# Substitutions in a nanobody against polyhydroxyalkanoic acid synthase

The target is polyhydroxyalkanoic acid synthase from Methylobacterium.

Target sequence: MAKPLVVVIPYQIGRAEARRRIDARLGQGRDLVQKAGLTMQDPVWDGDTLAFVVGAMGQTVTGTIAVDDEAARVEVKLPMLLGMFSGKVGQVIADKGGELFAA

Starting nanobody, numbered sequentially along the chain: QVQLVESGGGLVQAGGSLRLSCAASRRTFSFLLMAWFRQAPGKEREFVAKIEWTDGSTTYGDSVKGRFTISRDKGKNTVYLQMDSLKPEDTAVYYCAAGLRNYGIRSPSGYYYWGQGTQVTVSS

The two are predicted to dock like this:
């Protein structure tokens, strides 16, 4: 099995506020993905874990955001063809997550 | 707040062994991995070894491979570095670090939490 890209984003705002901020941004995130010519299925919560799917031209990127009291754990499965971008994708996630969860 | 505390450093003769420990003060969320770096005077911080917290997989720097062993005790939130066949070139301050991402693991910039360091001196 391919090992997913994993980024942990620490925060002090708590689980409930982190989840609220994620929910508040879901529409904006979907719109940005669609504007870039990509597809995005509606994200789905299972407990405190949000699942998402982004697609482009036969490639599928799946992922989860697991929300906990002190951090969010983001896991992203990149197709083998996109593996070379894992560092950049990870950095974007860390940067945007840090901004989203800033006090 | 997570704090990392190293111990086990000291003076040892070439060919000898030391075991370093690094304890994390709390685990309110999982680290992805922990690592050891070292820095000799006038040199850049050098990657020594890392261990992924969940599956235990390890990676070693070329200069220590075969001589050093990293391990962890999940129950004690502690990582260890067993250093065998020590050489004067291993003399450095050894730093424990904890990572929150699973890429860029050989660079100091890939690590979020750092200990204060413990001195290891290998005499000839």

All structures and binding effects here are computed predictions, not measurements.

## Y112T

Where does the Y112T mutant stand against the starting nanobody? Ahead in predicted binding, so it becomes the parent sequence for further substitutions.

Tyr112, in the binder's CDR3 loop, rests against target Pro10. Threonine makes no lasting contact, but Phe29 in CDR1 now reaches that proline. The smaller side chain may let the phenylalanine settle in.

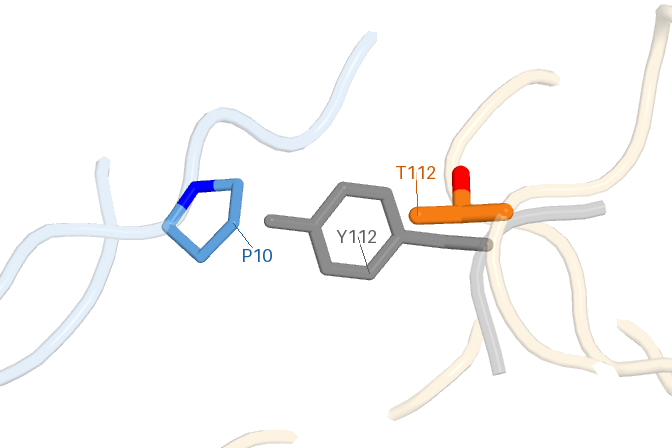
Y112T near target Pro10, with the old side chain gray, the new one orange and target residues blue. Each close-up shows one of several predicted models, with close polar atoms joined by dashes; some don't hold up in repeat predictions, and the text doesn't count them.

## Y103I

Does Y103I bind more tightly than the parent sequence? No, predicted binding is weaker.

Tyr103 in CDR3 lies against target Leu5, Gly87 and Gly90 and hydrogen-bonds to the backbone of Gly90 and Gln91. Isoleucine has neither the ring nor the hydroxyl, which may matter, though the mutant cannot be placed reliably.

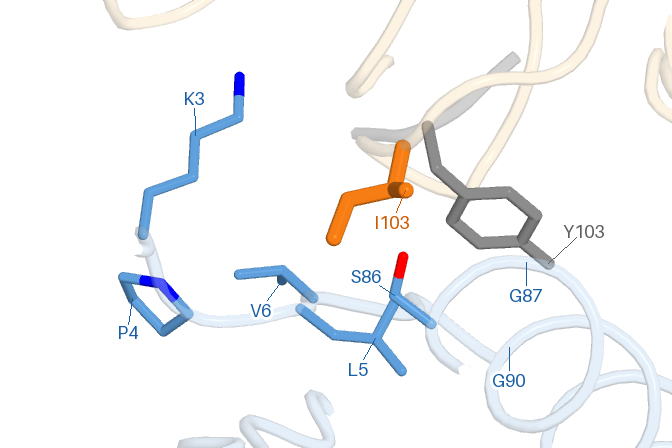
Y103I beside target Leu5, Gly87 and Gly90.

## N102S

Would you expect N102S to destabilise the complex? Yes, the predicted destabilisation is large.

Asn102 in CDR3 contacts target Leu5 and Val6 and pairs its backbone with that of Val6. Its side chain also hydrogen-bonds to the target backbone at Pro4 and Val6. Serine gives no dependable pose and is probably too short to make both side-chain bonds.

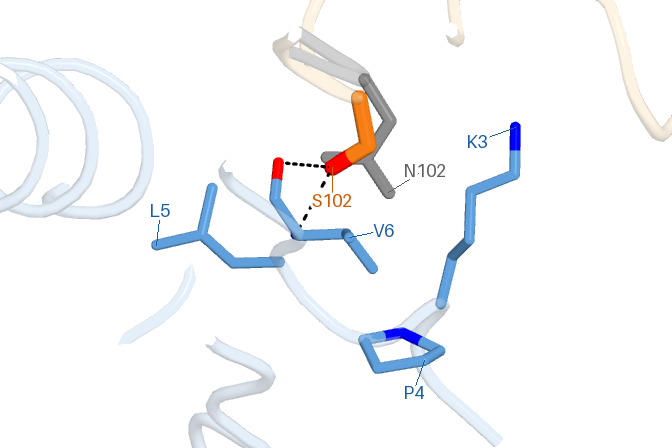
N102S beside target Pro4, Leu5 and Val6.

## N102R

What happens to binding with N102R? It is predicted to fall sharply.

Arginine has hydrogen-bond donors to spare, yet no clear binding mode emerges. With both shorter and longer polar residues faring badly, the target backbone seems to need the particular reach of asparagine's amide, which both donates and accepts.

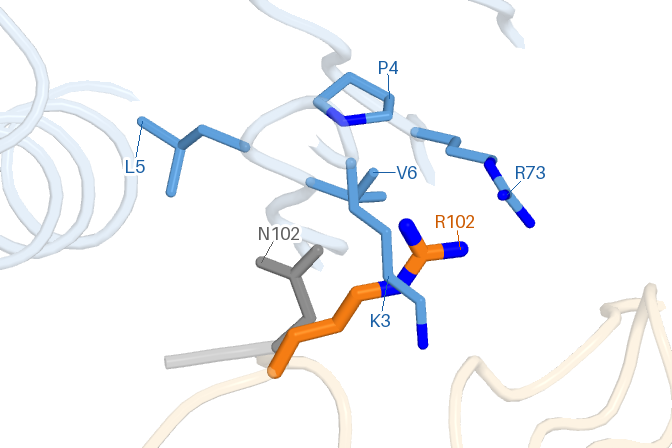
N102R with target Lys3 through Val6 and Arg73.

## L32Q and Y113G

Following L32Q and Y113G, how does the binder compare with the parent sequence? It is predicted to bind far worse.

Leu32 in CDR1 covers target Val6 and Val8, while Tyr113 in CDR3 only grazes target Pro10. Polar glutamine may suit the valines poorly, or glycine may loosen CDR3. The mutant's placement is uncertain, and the two effects cannot be separated.

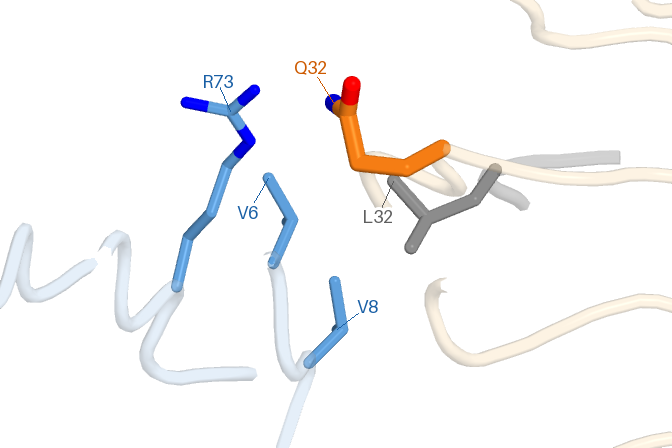
L32Q near target Val6, Val8 and Arg73.

## T28Q and Y103S

Do T28Q and Y103S make this a weaker binder? Yes, much weaker in the prediction, with no settled pose.

In the parent sequence, Thr28 in CDR1 leans on target Glu70. Serine at binder position 103 removes the ring that spans target Leu5 and Gly90, a plausible cost, although glutamine could contribute too.

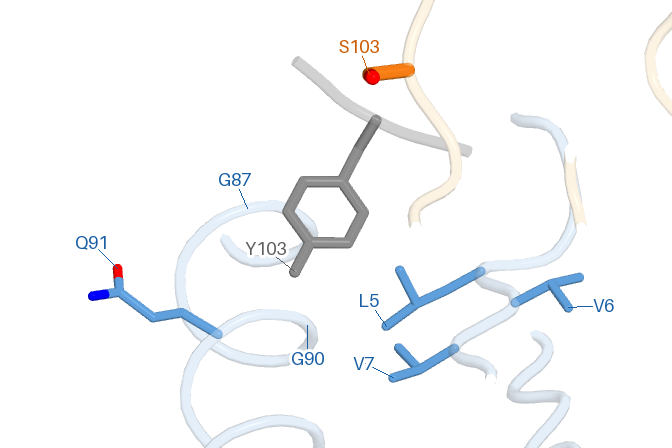
Y103S with target Leu5, Gly87, Gly90 and Gln91.

## L100F and N102L

Where does the mutant with L100F and N102L stand? Far behind the parent sequence in predicted binding, and without a trustworthy pose.

Leu100 in CDR3 nestles against target Val8 and Pro10 and shares a backbone hydrogen bond with Val8. Phenylalanine may crowd this spot, while leucine at binder position 102 cannot make asparagine's side-chain hydrogen bonds.

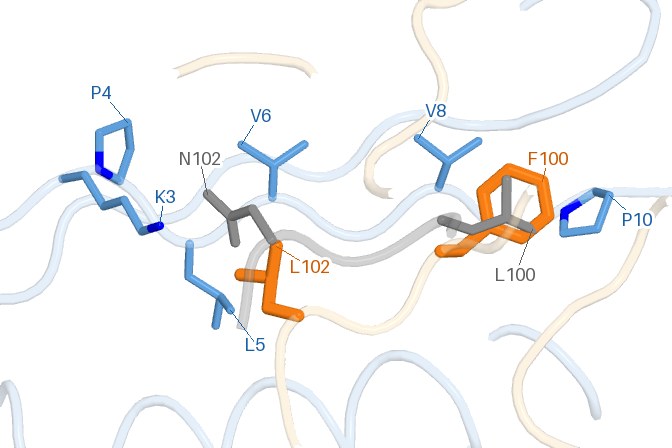
L100F and N102L along target Pro4, Val6, Val8 and Pro10.

## L32P and R101N

Does the binder hold more tightly with L32P and R101N? Yes, predicted binding is tighter, and both enter the parent sequence.

Pro32 keeps leucine's nonpolar contacts with target Val6 and Val8. In CDR3, Arg101 only brushes target Val6 and Ala94, whereas Asn101 sits against Val7. Binder Arg26 also gains a salt bridge to target Glu70. The loops may fit the target strand better, but neither substitution can take the credit alone.

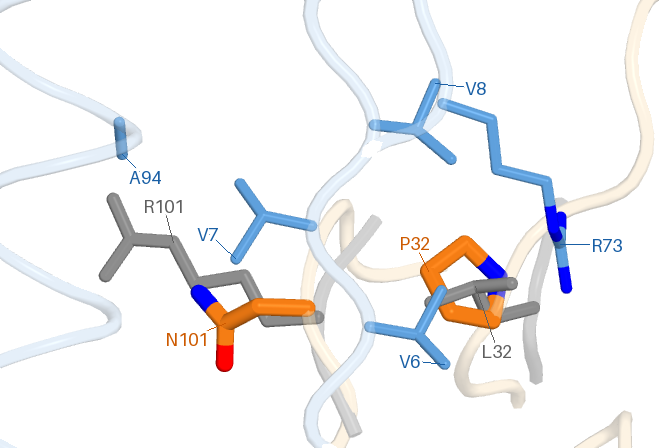
L32P and R101N around target Val6, Val7, Val8 and Ala94.

## S30T

Should we expect S30T to destabilise the complex? No, the complex is predicted to be more stable, and Thr30 is carried forward.

At this CDR1 position, serine and threonine alike make only glancing contact with target Val8 and Arg73. The contacts do not explain the gain.

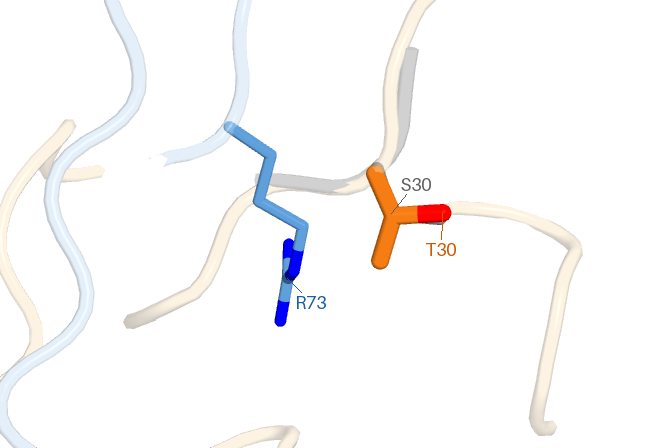
S30T near target Arg73.

## R26P and L100F

What happens when R26P and L100F are introduced? Predicted binding drops steeply, leaving the pose in doubt.

Proline in CDR1 cannot replace the salt bridge from Arg26 to target Glu70, and phenylalanine adds bulk where binder Leu100 meets the target strand. Either could be responsible.

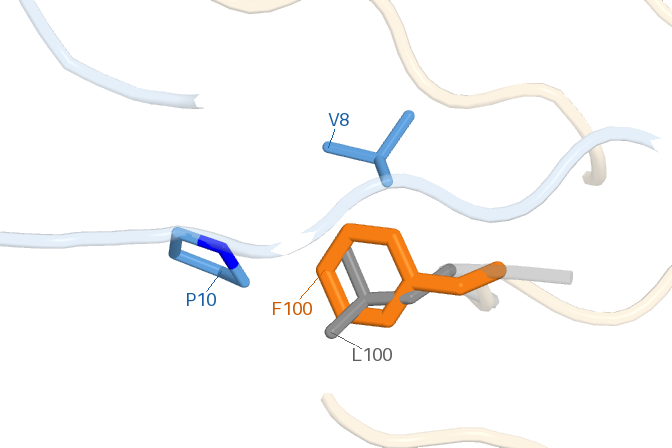
L100F by target Val8 and Pro10, with the mutant laid onto the earlier design's pose.

## L100Y and Y103Q

How does the binder compare after L100Y and Y103Q? It is expected to bind far worse than the parent sequence.

Both alter CDR3 packing: Leu100 against target Val8 and Pro10, and Tyr103, by now, against Leu5 alone. The mutant cannot be positioned with confidence, so its new contacts are unknown.

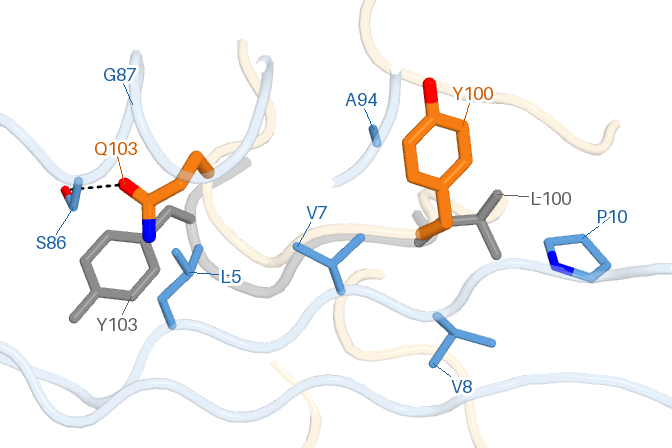
L100Y and Y103Q with target Leu5, Val8 and Pro10.

## Y103I in the updated parent sequence

Does Y103I weaken the binder in this background? Yes, predicted binding is weaker.

This time the contacts are clear. Ile103 touches target Leu5, Gly87 and Gly90, where tyrosine touches only Leu5. Binder Thr28 also meets target Glu70, and binder Thr54 hydrogen-bonds to Arg73. These additions do not explain the loss: more contacts need not mean a better design.

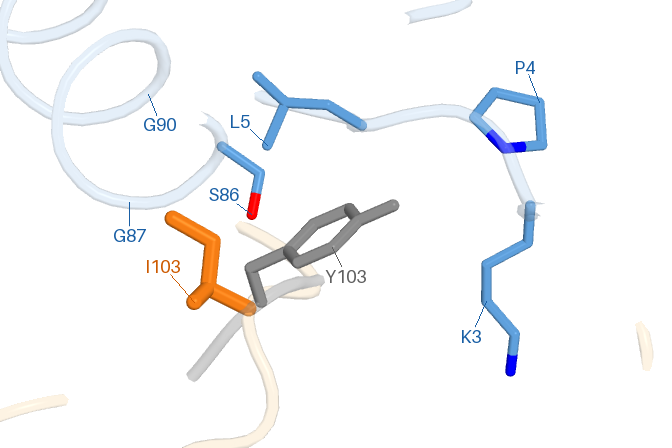
Y103I among target Leu5, Ser86, Gly87 and Gly90.

## L100Y

Where does L100Y alone stand against the parent sequence? Far behind in computed binding, with no reliable pose.

This isolates binder position 100. A rigid aromatic ring probably fits poorly by target Val8 and Pro10, and may pull apart the backbone hydrogen bond to Val8.

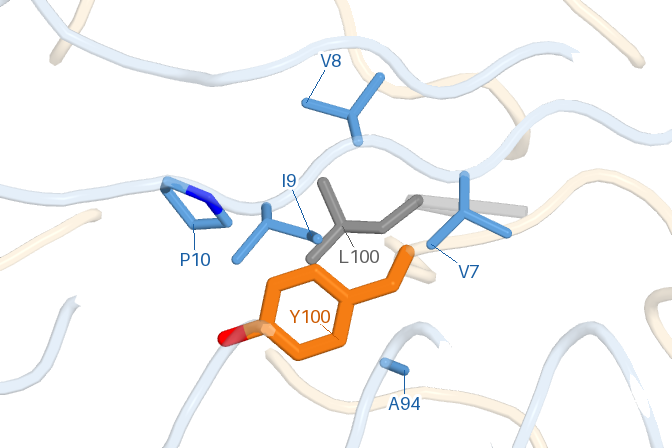
L100Y alongside target Val7 through Pro10.

## L100Y and N102A

Does pairing L100Y with N102A give tighter binding than the parent sequence? No, predicted binding is much weaker, and the pose is unresolved.

Alanine lacks the amide that holds the backbone of target Pro4 and Val6. Trimming that side chain does not rescue a tyrosine that is already costly alone.

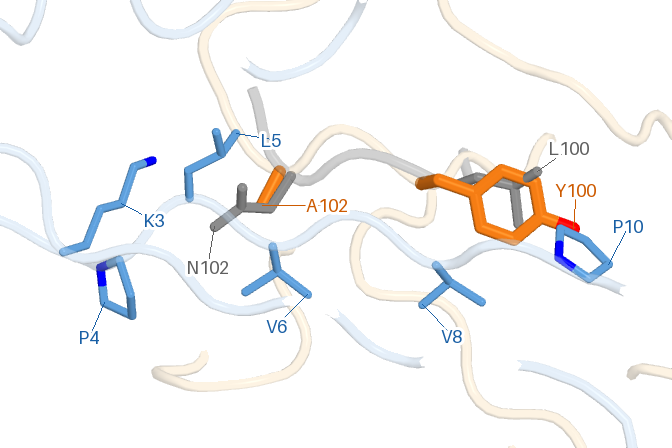
L100Y and N102A by target Pro4, Val6, Val8 and Pro10, laid onto the earlier design's pose.

## L100A and N101R

Would L100A with N101R destabilise the complex? Yes, severely, according to the prediction.

Alanine offers less surface than leucine to target Val8 and Pro10, while restoring arginine replaces the asparagine that contacts target Val7. Both could weaken the hold on this strand, though there is no firm pose to confirm it.

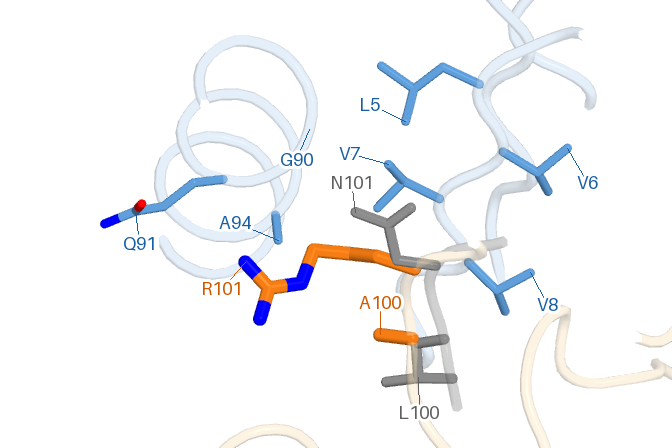
L100A and N101R near target Val6, Val7 and Val8.

## T54E

What does T54E do to binding? Predicted binding decreases.

Thr54 in CDR2 skims target Val6 and Arg73. Glutamate might be expected to pair with that arginine, but it finds no steady partner. Elsewhere, binder Asp55 and Ser57 gain polar contacts with target Lys3, and binder Thr28 reaches Glu70, so the contacts leave the decline unexplained.

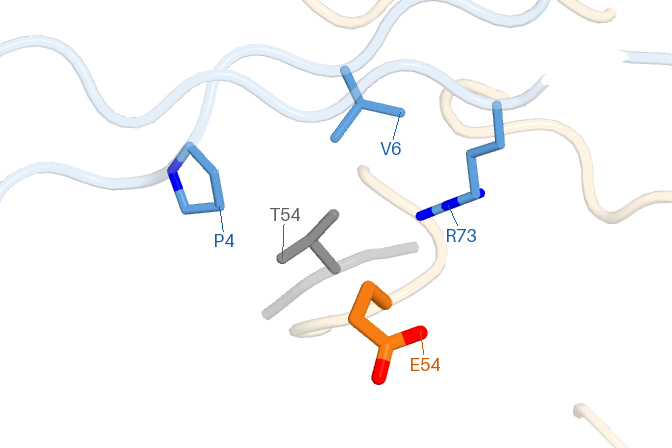
T54E near target Pro4, Val6 and Arg73.

## R26T

Following R26T, how does the binder compare with the parent sequence? Its modelled binding is far worse.

Short, neutral threonine loses the salt bridge to target Glu70 and makes no stable contact instead. Binder Thr28 moves against Glu70, while binder Glu52 stops packing against target Lys3. The lost charge pair is the likeliest cause.

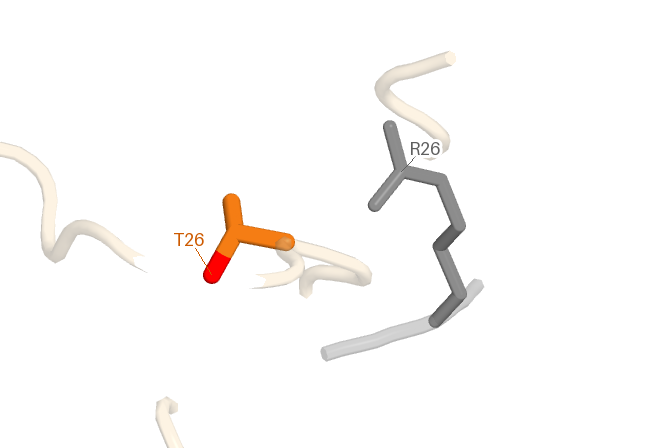
R26T, with the old binder laid onto the new pose and no target residue close enough to draw.

## E52D and I105T

Do E52D and I105T make a weaker binder? No, a stronger one by prediction, and both are kept.

In CDR2, Glu52 both packs against target Lys3 and forms a salt bridge with it. The shorter Asp52 keeps just the salt bridge. Position 105 in CDR3 has no consistent target contact before or after. The contacts reveal neither why the pair helps nor which substitution matters.

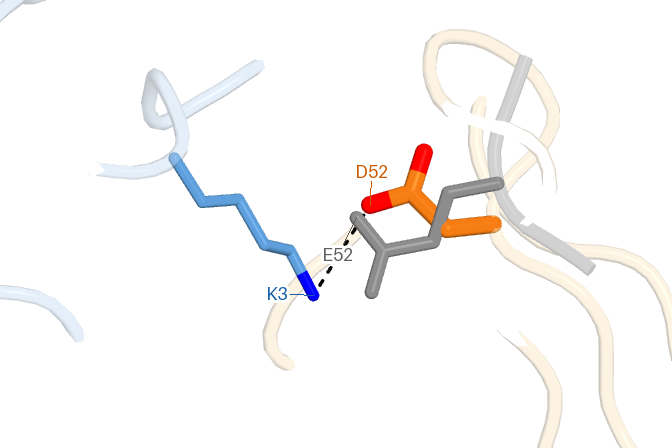
E52D beside target Lys3.

## L100W and N101D

Where do L100W and N101D leave the binder? Far behind the parent sequence in predicted binding, with no convincing pose.

Tryptophan may be too bulky for leucine's place by target Val8 and Pro10, and aspartate would bring a charge beside the target's nonpolar Val7. Their separate costs are unknown.

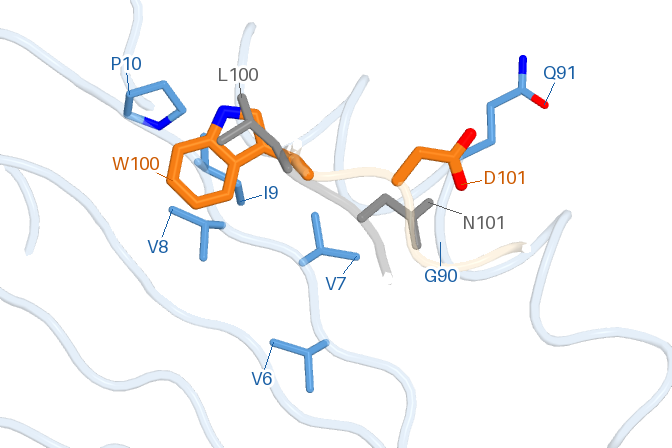
L100W and N101D by target Val7, Val8 and Pro10, laid onto the earlier design's pose.

## What this target wants from a binder

The best design carries S30T, L32P, E52D, R101N, I105T and Y112T. It is predicted to bind far better than the starting nanobody, through a confidently modelled interface.

Its sequence: QVQLVESGGGLVQAGGSLRLSCAASRRTFTFPLMAWFRQAPGKEREFVAKIDWTDGSTTYGDSVKGRFTISRDKGKNTVYLQMDSLKPEDTAVYYCAAGLNNYGTRSPSGYTYWGQGTQVTVSS

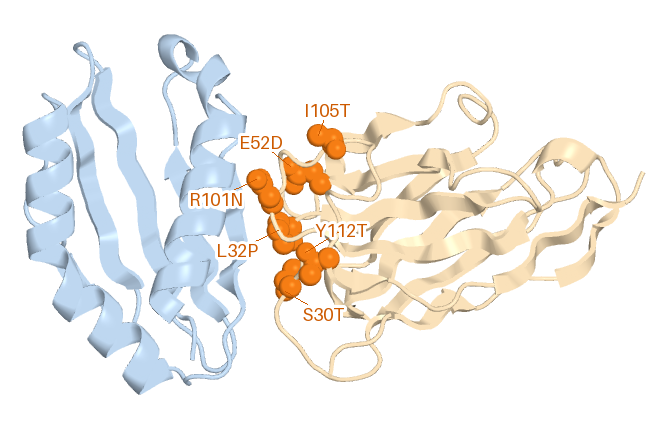
The final complex, with the target pale blue, the binder pale orange and side chains that differ from the start as orange spheres.

The predictions favour a CDR3 that runs along the target's N-terminal strand and hydrogen-bonds to its backbone. Binder position 100 prefers a medium aliphatic side chain, leucine, against target Val8 and Pro10. Position 102 prefers asparagine's amide for the backbone of target Pro4 and Val6. Between them, Asn101 contacts target Val7. Position 103 does best as aromatic tyrosine, which in this design lies against target Lys3, Leu5 and Ser86 and hydrogen-bonds to the Lys3 backbone.

Around that core, the favoured binder has nonpolar Phe29 over target Val8, Pro10 and Ala71, and Pro32 over Val6 and Val8. It also matches charges, with Arg26 for target Glu70 and an acid at position 52 for target Lys3. Threonine is preferred at binder positions 30 and 112 despite little direct contact.

The predictions argue against replacing binder Asn102 or Tyr103, removing the charge of Arg26, or putting glutamate at position 54. They also disfavour aromatic residues or alanine at position 100, although only tyrosine is tested there alone.